What the TusD surface asks of a nanobody

The nanobody lies across a patch of TusD built from strand, helix and loop. Greasy residues sit at its centre, several acidic side chains stand around them, and some backbone groups are open to hydrogen bonds. The target is sulfurtransferase complex subunit TusD from unclassified Gammaproteobacteria, a member of a sulfur relay that serves tRNA modification. The structures here are computed, and so is every verdict on binding: each is a forecast from scoring a modelled interface, not a measurement.

Target sequence: MKISVVVQGSPYSQCCASALAYTEAALESGHEISRVFFHQDGVLVANHFSSPPQDEPDIGKMWSELAEKHELELVVCITSASRRGILDEAESNRNDSKSYNLAANFIVGGLGLLMDAVLESDRAITFGG
Starting binder sequence: QVQLQESGGGLVQAGGSLRLSCAASGGTDSIKFIGWFRQAPGKEREFVAASQWGFGRAYYADSVRGRFTISRDNAKNTVYLEMNSLKPEDTAVYYCAAKLSGYPDTENEELYDFWGQGTQVTVSS

Predicted complex (target, then binder):
């Protein structure tokens, strides 16, 4: 089965952690993940400047590790990211910023990219929405 | 600043294989995609293949799908283009390019920020 995962809740909420657990279980059960798409507050997972307290899990690192293990495509919504100050280097340069903060294992996409992933999938599952 | 160096080009008979290398150095942490383009004499440069930097989805032009494969050696910051079942029409200068934008519109050469100098591939009949 081919599945698209949409994450709308922030990395500080249980829905992002639930999405991570679901995605890992689906991959281990032999399903294919088309994309994991982070929308609205979900894009905060890709802020590599984030430094959670030592007594909290680093959910962004956990997503990155899952993606590395399974060659998983992690996509943040470009509009949601821009509104929340999450920029890749190209966007930083366009804004005359001196820094960028999109984590290395994430790419960006618009709503059309999400729709393409949903259309190619057998199922689309949304967390926090 | 990102610098790219292609290698591995050469002369090969039709039906043969070559592996091109694109070694990246400099600020490679900001790269989101590596793309391969080619230009035959008298023709416009065209998209061949691209992949997300590190890991992730690969993209191929229809003319090479099933014959060309991208692979990676992340420890060496190197992306490879494995070219199989080569045809005379694959003859071109092959360029690798780095895209800093994370948007996966990988076919548009204007969106690539850094380019290598190119390596010649010649396929004899």
């Amino acid at each position: 089965m081919k599945i698209s995962v949409v994450v709308q809740g922030s990395p500080y909420s249980q829905c992002c952690a639930s999405a991570l657990a679901y995605t890992e279980a689906a991959l281990e059960s032999g399903h294919e993940i088309s994309r994991v798409f982070f929308h609205q507050d979900g894009v905060l997972v890709a802020n590599h400047f984030s430094s959670p307290p030592q007594d909290e899990p680093d959910i962004g690192k956990m997503w990155s590790e899952l993606a590395e293990k399974h060659e998983l495509e992690l996509v943040v919504c470009i509009t949601s990211a821009s509104r929340r100050g999450i920029l890749d280097e190209a966007e930083s340069n366009r804004n005359d910023s001196k820094s960028y903060n999109l984590a290395a294992n994430f790419i960006v996409g618009g709503l059309g990219l999400l729709m393409d992933a949903v259309l190619e999938s057998d199922r689309a599952i949304t967390f926090g929405g | 600043q990102v610098q790219l160096q292609e290698s591995g080009g050469g002369l090969v008979q039709a039906g043969g294989s070559l592996r091109l290398s694109c070694a990246a150095s400099g600020g490679t942490d900001s790269i989101k995609f590596i793309g391969w383009f080619r230009q035959a004499p008298g023709k416009e440069r065209e998209f061949v293949a691209a992949s997300q930097w590190g890991f992730g989805r690969a993209y191929y032009a229809d003319s090479v799908r099933g014959r060309f494969t991208i692979s990676r050696d992340n420890a060496k910051n190197t992306v490879y283009l494995e070219m199989n079942s080569l045809k005379p029409e694959d003859t071109a200068v092959y360029y690798c390019a780095a895209k800093l934008s994370g948007y996966p519109d990988t076919e548009n050469e204007e969106l690539y920020d850094f380019w290598g100098q190119g390596t010649q591939v010649t396929v004899s009949s």

Numbers run sequentially along each chain, so they are not a standard antibody scheme. In the starting model, CDR1 of the binder places S30 by the target's E89, K32 by L102 and F33 on I107. In CDR2, Q52 also rests on I107, F55 covers A67, E68, E71 and N105, and R57 and Y59 both reach E73. The framework residue R72 forms a salt bridge with E71. In CDR3, L100 lies on E89, G102 bonds through its backbone to D88 and V108, Y103 covers V108 and G109, and P104 touches I107 and L113. This design is the first running best.

Q: Trial 1 combines F33Y + L100K + G102E + Y103I. F33 in CDR1 rests on the target's I107; in CDR3, L100 lies on E89, G102 makes backbone hydrogen bonds to D88 and V108, and Y103 covers V108 and G109. How does the set compare with the running best?
A: It is strongly disfavored by the calculation, and the running best stays. The model gives no dependable placement, so the new contacts cannot be read. One likely contributor is G102E, which brings a negative charge towards the acidic D88.

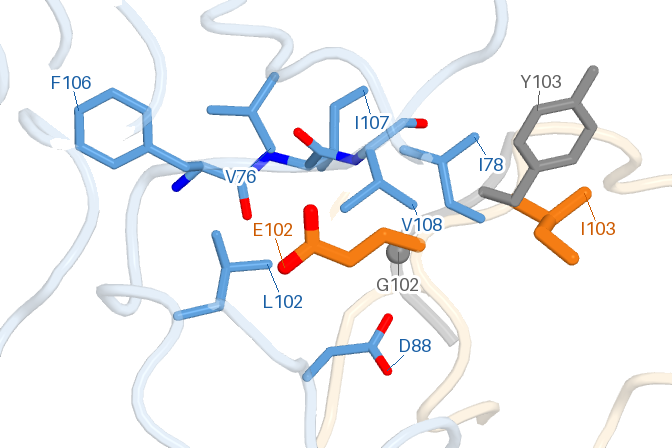
Close-up of G102E and Y103I laid onto the earlier pose, old side chains gray, new ones orange and target residues blue, including D88, I107 and V108. Here and below, any dashes link polar atoms that lie close in one sampled model; some don't hold up in repeat predictions, and the text doesn't count them.

Q: Trial 2 tests S30E + F33Q + G56H + R57Y. S30 hydrogen-bonds to the target's E89 and also lies against Y100; F33 rests on I107; G56 in CDR2 only grazes E71; R57 has a salt bridge with E73 and a side-chain bond to the backbone of S34. What happens to predicted binding?
A: Computed binding goes down by a large margin, and none of the four is kept. The new side chains have no reliable modelled position. S30E probably hurts, since it sets an acid near the acidic E89, but the four mutations cannot be separated.

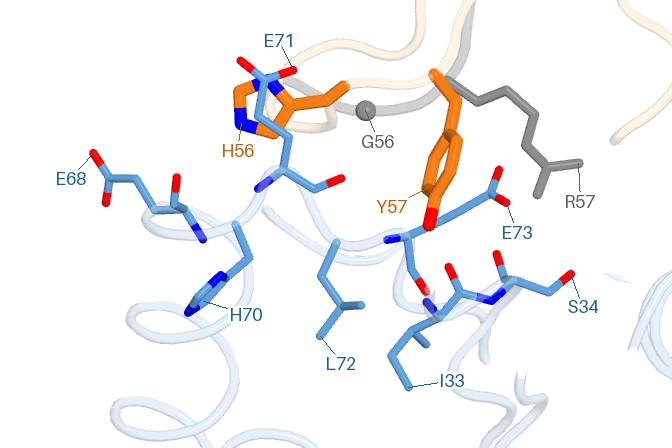
Close-up of R57Y and G56H laid onto the earlier pose, with target residues including S34, E71 and E73.

Q: Trial 3 pairs K32F with P104R. In CDR1, K32 lies along the target's L102, and its side chain hydrogen-bonds to the backbone of A103, A104 and F106. P104 in CDR3 touches I107 and L113. Does the pair improve on the running best?
A: No; it is predicted to bind far worse, and the running best is unchanged. Its contacts are not resolved with any certainty. A plausible cost is the loss of the lysine's hydrogen bonds, which a phenylalanine side chain cannot make.

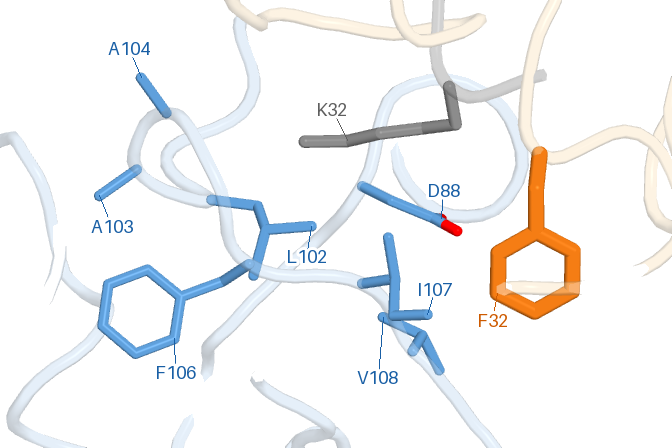
Close-up of K32F, with target residues including L102, A103, A104 and F106.

Q: Trial 4 brings together D29Y + K32M + G56V + Y103L. D29 in CDR1 just grazes the target's Y100, K32 makes the contacts described above, G56 brushes E71, and Y103 covers V108 and G109. How does this group fare?
A: It is far inferior by the score, so nothing carries forward. No trustworthy set of new contacts emerges. Methionine, like phenylalanine, cannot replace lysine's hydrogen bonds, which may be part of the problem.

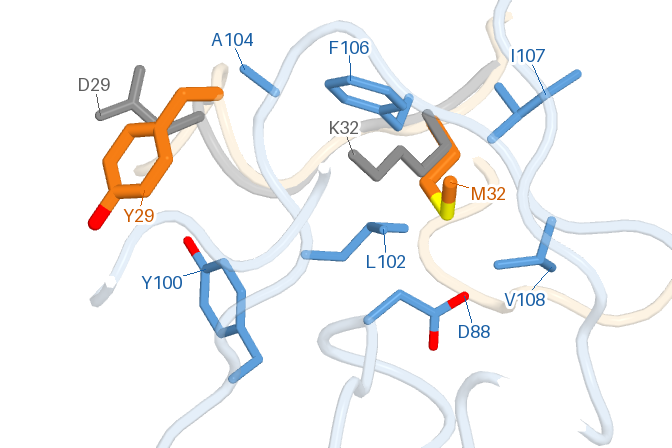
Close-up of K32M and D29Y laid onto the earlier pose, with target residues including Y100, L102 and A104.

Q: Trial 5 makes F33I + F55Y + G102Y + P104V. F33 rests on the target's I107, F55 in CDR2 covers A67, E68, E71 and N105, G102 bonds through its backbone to D88 and V108, and P104 touches I107 and L113. Is the combination an advance?
A: The calculation disfavors it heavily, and the running best holds. The modelled placement is too uncertain to list contacts. G102Y may be one cause, because it puts a large ring where there was no side chain at all.

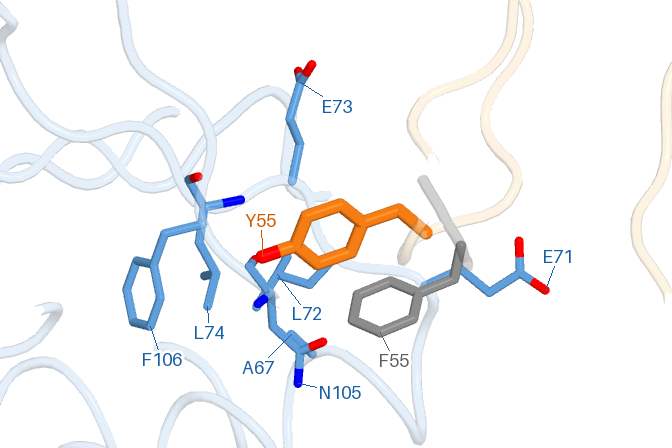
Close-up of F55Y laid onto the earlier pose, with target residues including A67, E71 and N105.

Q: Trial 6 joins K32F + F55V + G102S. Again K32 holds the backbone of A103, A104 and F106 on the target, F55 covers A67, E68, E71 and N105, and G102 bonds to D88 and V108. Where does the score land?
A: Computed binding goes down, plainly though less steeply than in the earlier trials, and the running best stays. The contacts of the new residues remain unclear. Losing the lysine's hydrogen bonds is again a reasonable suspect, though no single mutation is isolated.

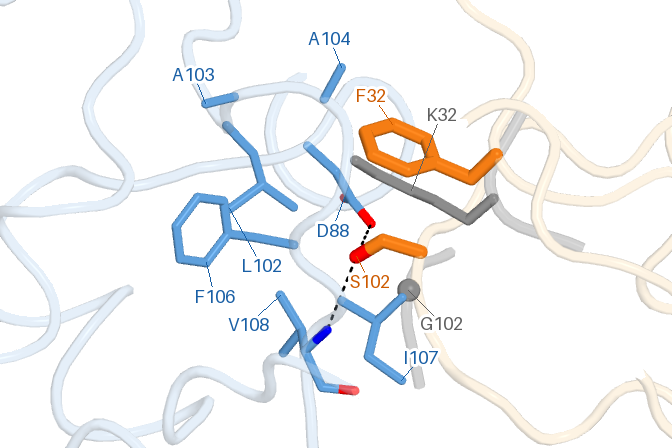
Close-up of K32F and G102S, with target residues including D88, L102 and V108.

Q: Trial 7 repeats K32F + P104R and adds G54S. K32 and P104 have the contacts given in trial 3, while G54 in CDR2 has no steady contact with the target. Does the extra serine change the picture?
A: The trio is predicted to bind far worse than the running best, which is retained. The model does not settle on a pose worth interpreting. As the shared pair already fared badly, the simplest inference is that G54S does not rescue it.

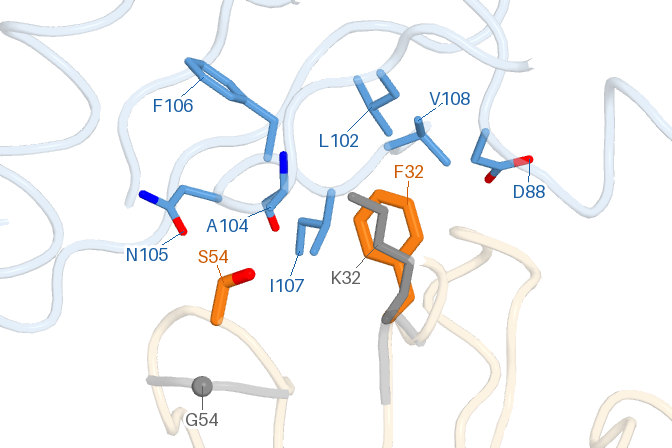
Close-up of K32F and G54S laid onto the earlier pose, with target residues including L102, A104 and N105.

Q: Trial 8 tests G102S + P104R, leaving K32 in place. G102 makes backbone hydrogen bonds to the target's D88 and V108, and P104 touches I107 and L113. What do the two do together?
A: The score is essentially level, so the running best is not replaced. This time the contacts are clear. S102 keeps both backbone bonds and adds packing against D88. R104 keeps I107 and L113, gains a salt bridge with E73 and a backbone bond to V108, and sits near the like-charged R35. Meanwhile S30 loses its packing on E89 and Y100, and K32 its packing on L102. Those losses may offset the new salt bridge.

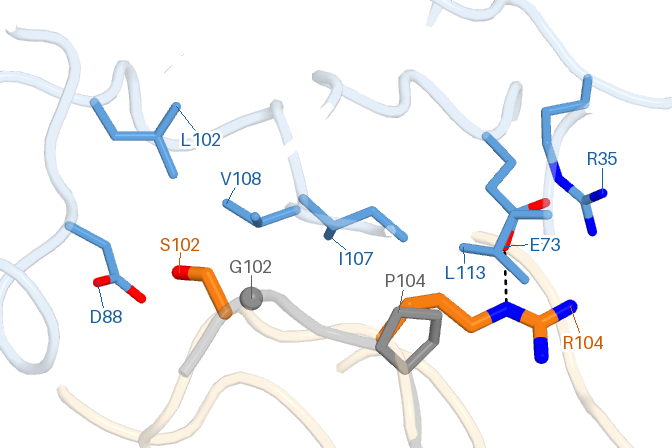
Close-up of P104R and G102S, with target residues including R35, E73, D88 and L113.

Q: Trial 9 applies K32Y + Q52R + F55N + T106I. K32 bonds to the target's backbone, Q52 in CDR2 rests on I107, F55 covers A67, E68, E71 and N105, and T106 in CDR3 has no steady contact. Does this set gain ground?
A: It is inferior by the score, and by a wide margin; the running best remains. The new contacts cannot be stated with confidence. F55N probably contributes, since a small polar side chain offers less packing than phenylalanine.

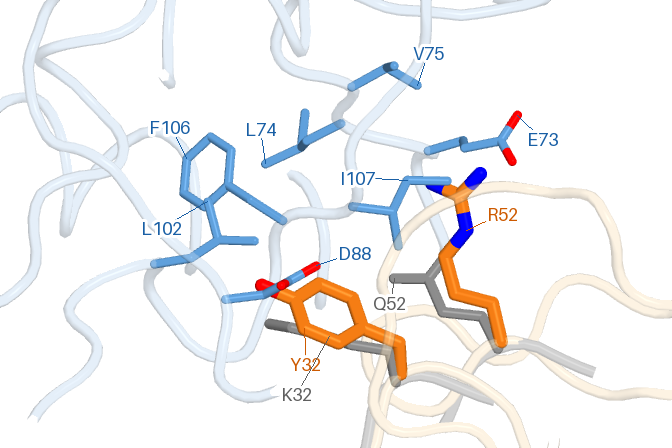
Close-up of K32Y and Q52R laid onto the earlier pose, with target residues including D88, L102 and I107.

Q: Trial 10 combines F33I + F55N + S101T. F33 rests on the target's I107, F55 covers A67, E68, E71 and N105, and S101 in CDR3 only skims D88 and A90. How is it ranked?
A: Strongly disfavored by the calculation, it leaves the running best untouched. Its interface is not dependably modelled. The weaker packing expected from F55N fits this result too, but F33I and S101T changed alongside it.

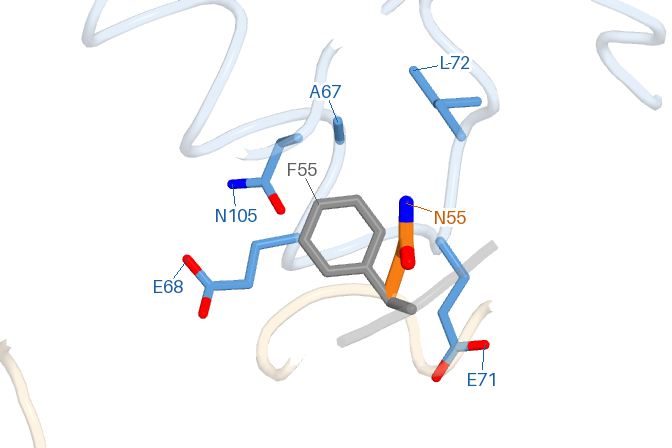
Close-up of F55N, with target residues A67, E68, E71, L72 and N105.

Q: Trial 11 takes G102S + P104R again and adds F55V + K99Q. F55 covers A67, E68, E71 and N105, G102 bonds to D88 and V108, P104 touches I107 and L113, and K99 in CDR3 has no steady contact. What do the additions do?
A: The set is predicted to bind better and becomes the running best, so V55, Q99, S102 and R104 carry forward. V55 now touches only E68, and Q99 still touches nothing steadily. S102 also gains a side-chain hydrogen bond to D88, and R104 again has its salt bridge with E73. The arginine's charge suits that acid, but the contacts do not explain why this set beats the level result of trial 8.

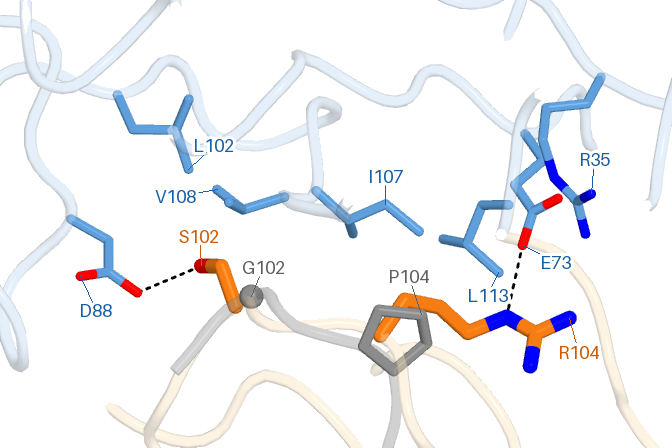
Close-up of P104R and G102S, with target residues including R35, E73, D88 and V108.

Q: Trial 12 starts from that new design and makes S101D + S102Y. S101 only skims the target's D88 and A90, whereas S102 bonds to D88 through both backbone and side chain and to V108 through its backbone. Does predicted binding rise or fall?
A: It falls a long way, and both serines stay. The model yields no firm contacts for the replacements. S101D would add an acid close to D88, so charge repulsion is a likely factor.

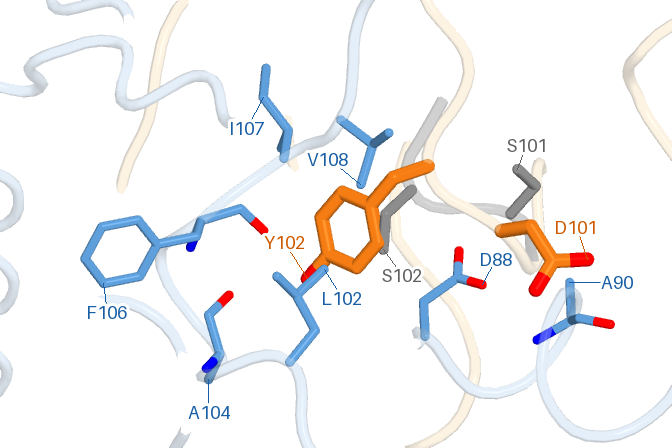
Close-up of S102Y and S101D laid onto the earlier pose, with target residues including D88, A90 and V108.

Q: Trial 13 makes D29S + K32F + I34M, all in CDR1. In the running best of this stage, none of the three old residues has a steady contact with the target; K32 has already lost the ones it had at the start. What does the calculation say?
A: The trio is favored, and S29, F32 and M34 join the running best. F32 now packs against L102, while S29 and M34 touch nothing steadily. Elsewhere, Q52 gains a side-chain bond to the backbone of N105, and V55 reaches A67 and E71. Probably phenylalanine costs little here because the lysine's hydrogen bonds were already gone.

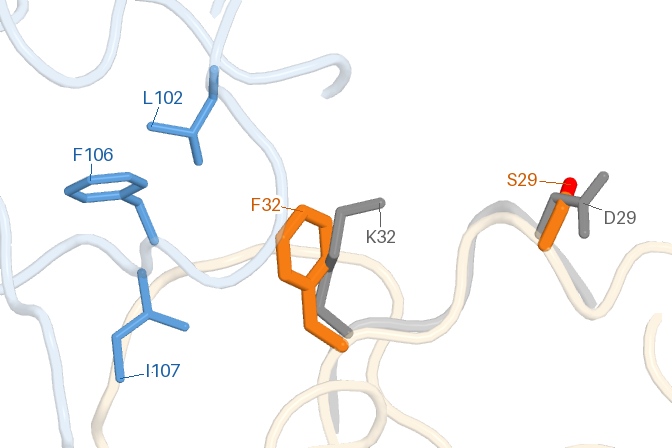
Close-up of K32F and D29S, with target residues L102, F106 and I107.

Q: Trial 14 makes G54R + R57H in CDR2. G54 just brushes the target's E68 and N105, and the side chain of R57 hydrogen-bonds to the backbone of S34 and E71. How does the pair compare with the running best?
A: It is superior by the score, and R54 and H57 are carried forward. R54 packs against A104. H57 keeps the bond to the backbone of E71, gives up the one to S34 and lies against E73. The longer side chain at position 54 may help simply by adding contact where glycine had little to offer, though the two mutations are not separated.

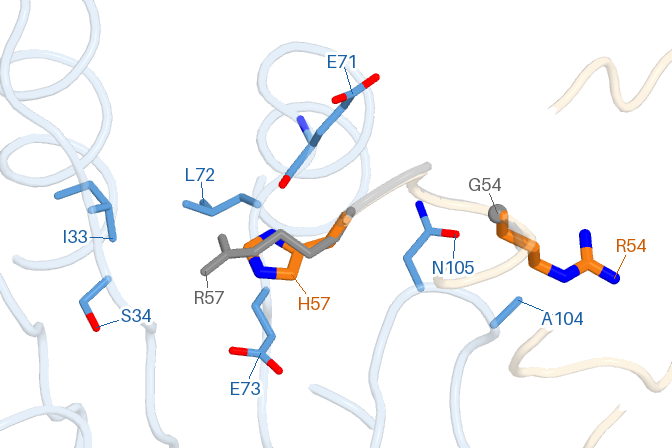
Close-up of R57H and G54R, with target residues including S34, E71, E73 and A104.

Q: Trial 15 makes F32I + S102G. F32 now packs against the target's D88 and L102, and S102 bonds to D88 and V108. Can smaller side chains serve at these two positions?
A: Together they are predicted to bind far worse, so F32 and S102 remain. No secure pose shows what replaces them. The glycine cannot make the serine's side-chain bond to D88, which is one likely loss.

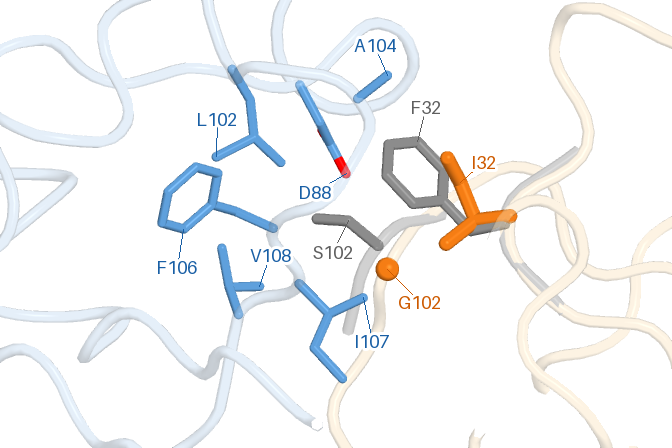
Close-up of S102G and F32I laid onto the earlier pose, with target residues including D88, L102 and V108.

Q: Trial 16 combines S30T + F32D + S102T + R104K. S30 hydrogen-bonds to the target's E89, F32 packs against D88 and L102, S102 bonds to D88 and V108, and R104 has its salt bridge with E73 while also touching I107 and L113. Does the running best give way?
A: It does not; computed binding goes down sharply and all four residues stay. The replacements have no reliable modelled contacts. F32D is a probable culprit, as it trades an aromatic ring for an acid beside D88.

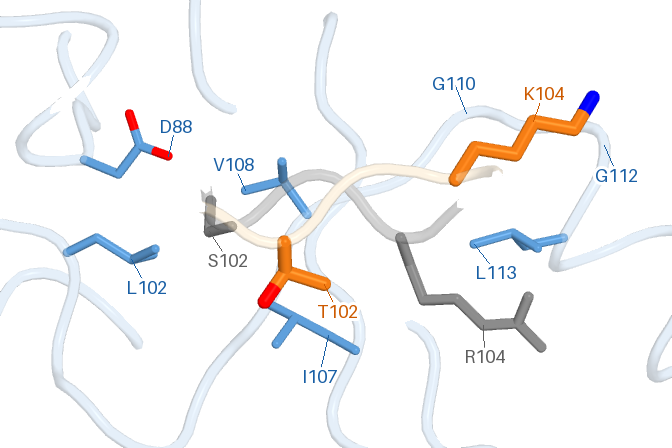
Close-up of S102T and R104K laid onto the earlier pose, with target residues including D88, V108 and L113.

The overall best is therefore the design from trial 14, predicted to bind far better than the start. It carries D29S + K32F + I34M + G54R + F55V + R57H + K99Q + G102S + P104R.

Final binder sequence: QVQLQESGGGLVQAGGSLRLSCAASGGTSSIFFMGWFRQAPGKEREFVAASQWRVGHAYYADSVRGRFTISRDNAKNTVYLEMNSLKPEDTAVYYCAAQLSSYRDTENEELYDFWGQGTQVTVSS

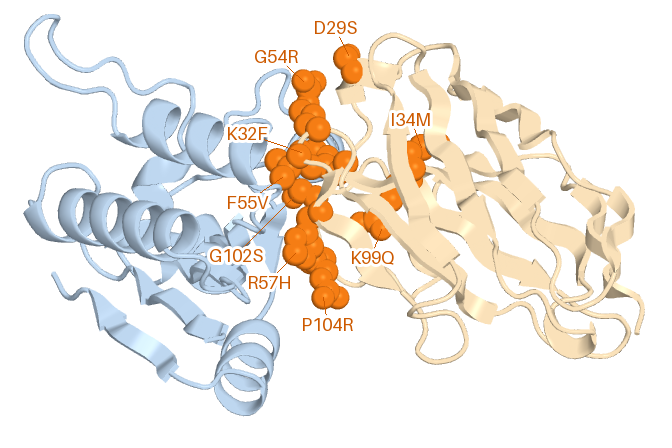
The whole final complex, target pale blue and binder pale orange, with the side chains that differ from the start as orange spheres.

Q: What does this target want from a binder?
A: The predictions favor small, polar and basic groups facing the acids, and greasy or aromatic ones over the centre. In CDR3, S102 suits D88; glycine served at the start, but E, Y, T and a later return to G all appear in losing sets. R104 pairs with E73 and still covers I107 and L113, and the one trial of lysine there, among other mutations, lost. Y103 covers I78, V108 and G109, and the sets that replaced it with I or L fell.

In CDR1, F33 rests on I107, and every set that changed it lost. Position 32 depends on its surroundings: lysine worked while it held the target's backbone, and phenylalanine against L102 and D88 was favored once those bonds had gone. S30 keeps a hydrogen bond to E89.

In CDR2, Q52 reaches I107 and N105, R54 lies on A104, and V55 meets A67, E71 and N105. H57 and Y59 both meet E73, though Y59 was never varied. Asparagine at 55 appears only in losing sets.

What to avoid, on these predictions, is added acid near D88 or E89: each set with S30E, F32D, S101D or G102E fell far. Bulk at position 102 is also suspect. Most mutations were tested in groups, so these are leads to test one at a time, not settled rules.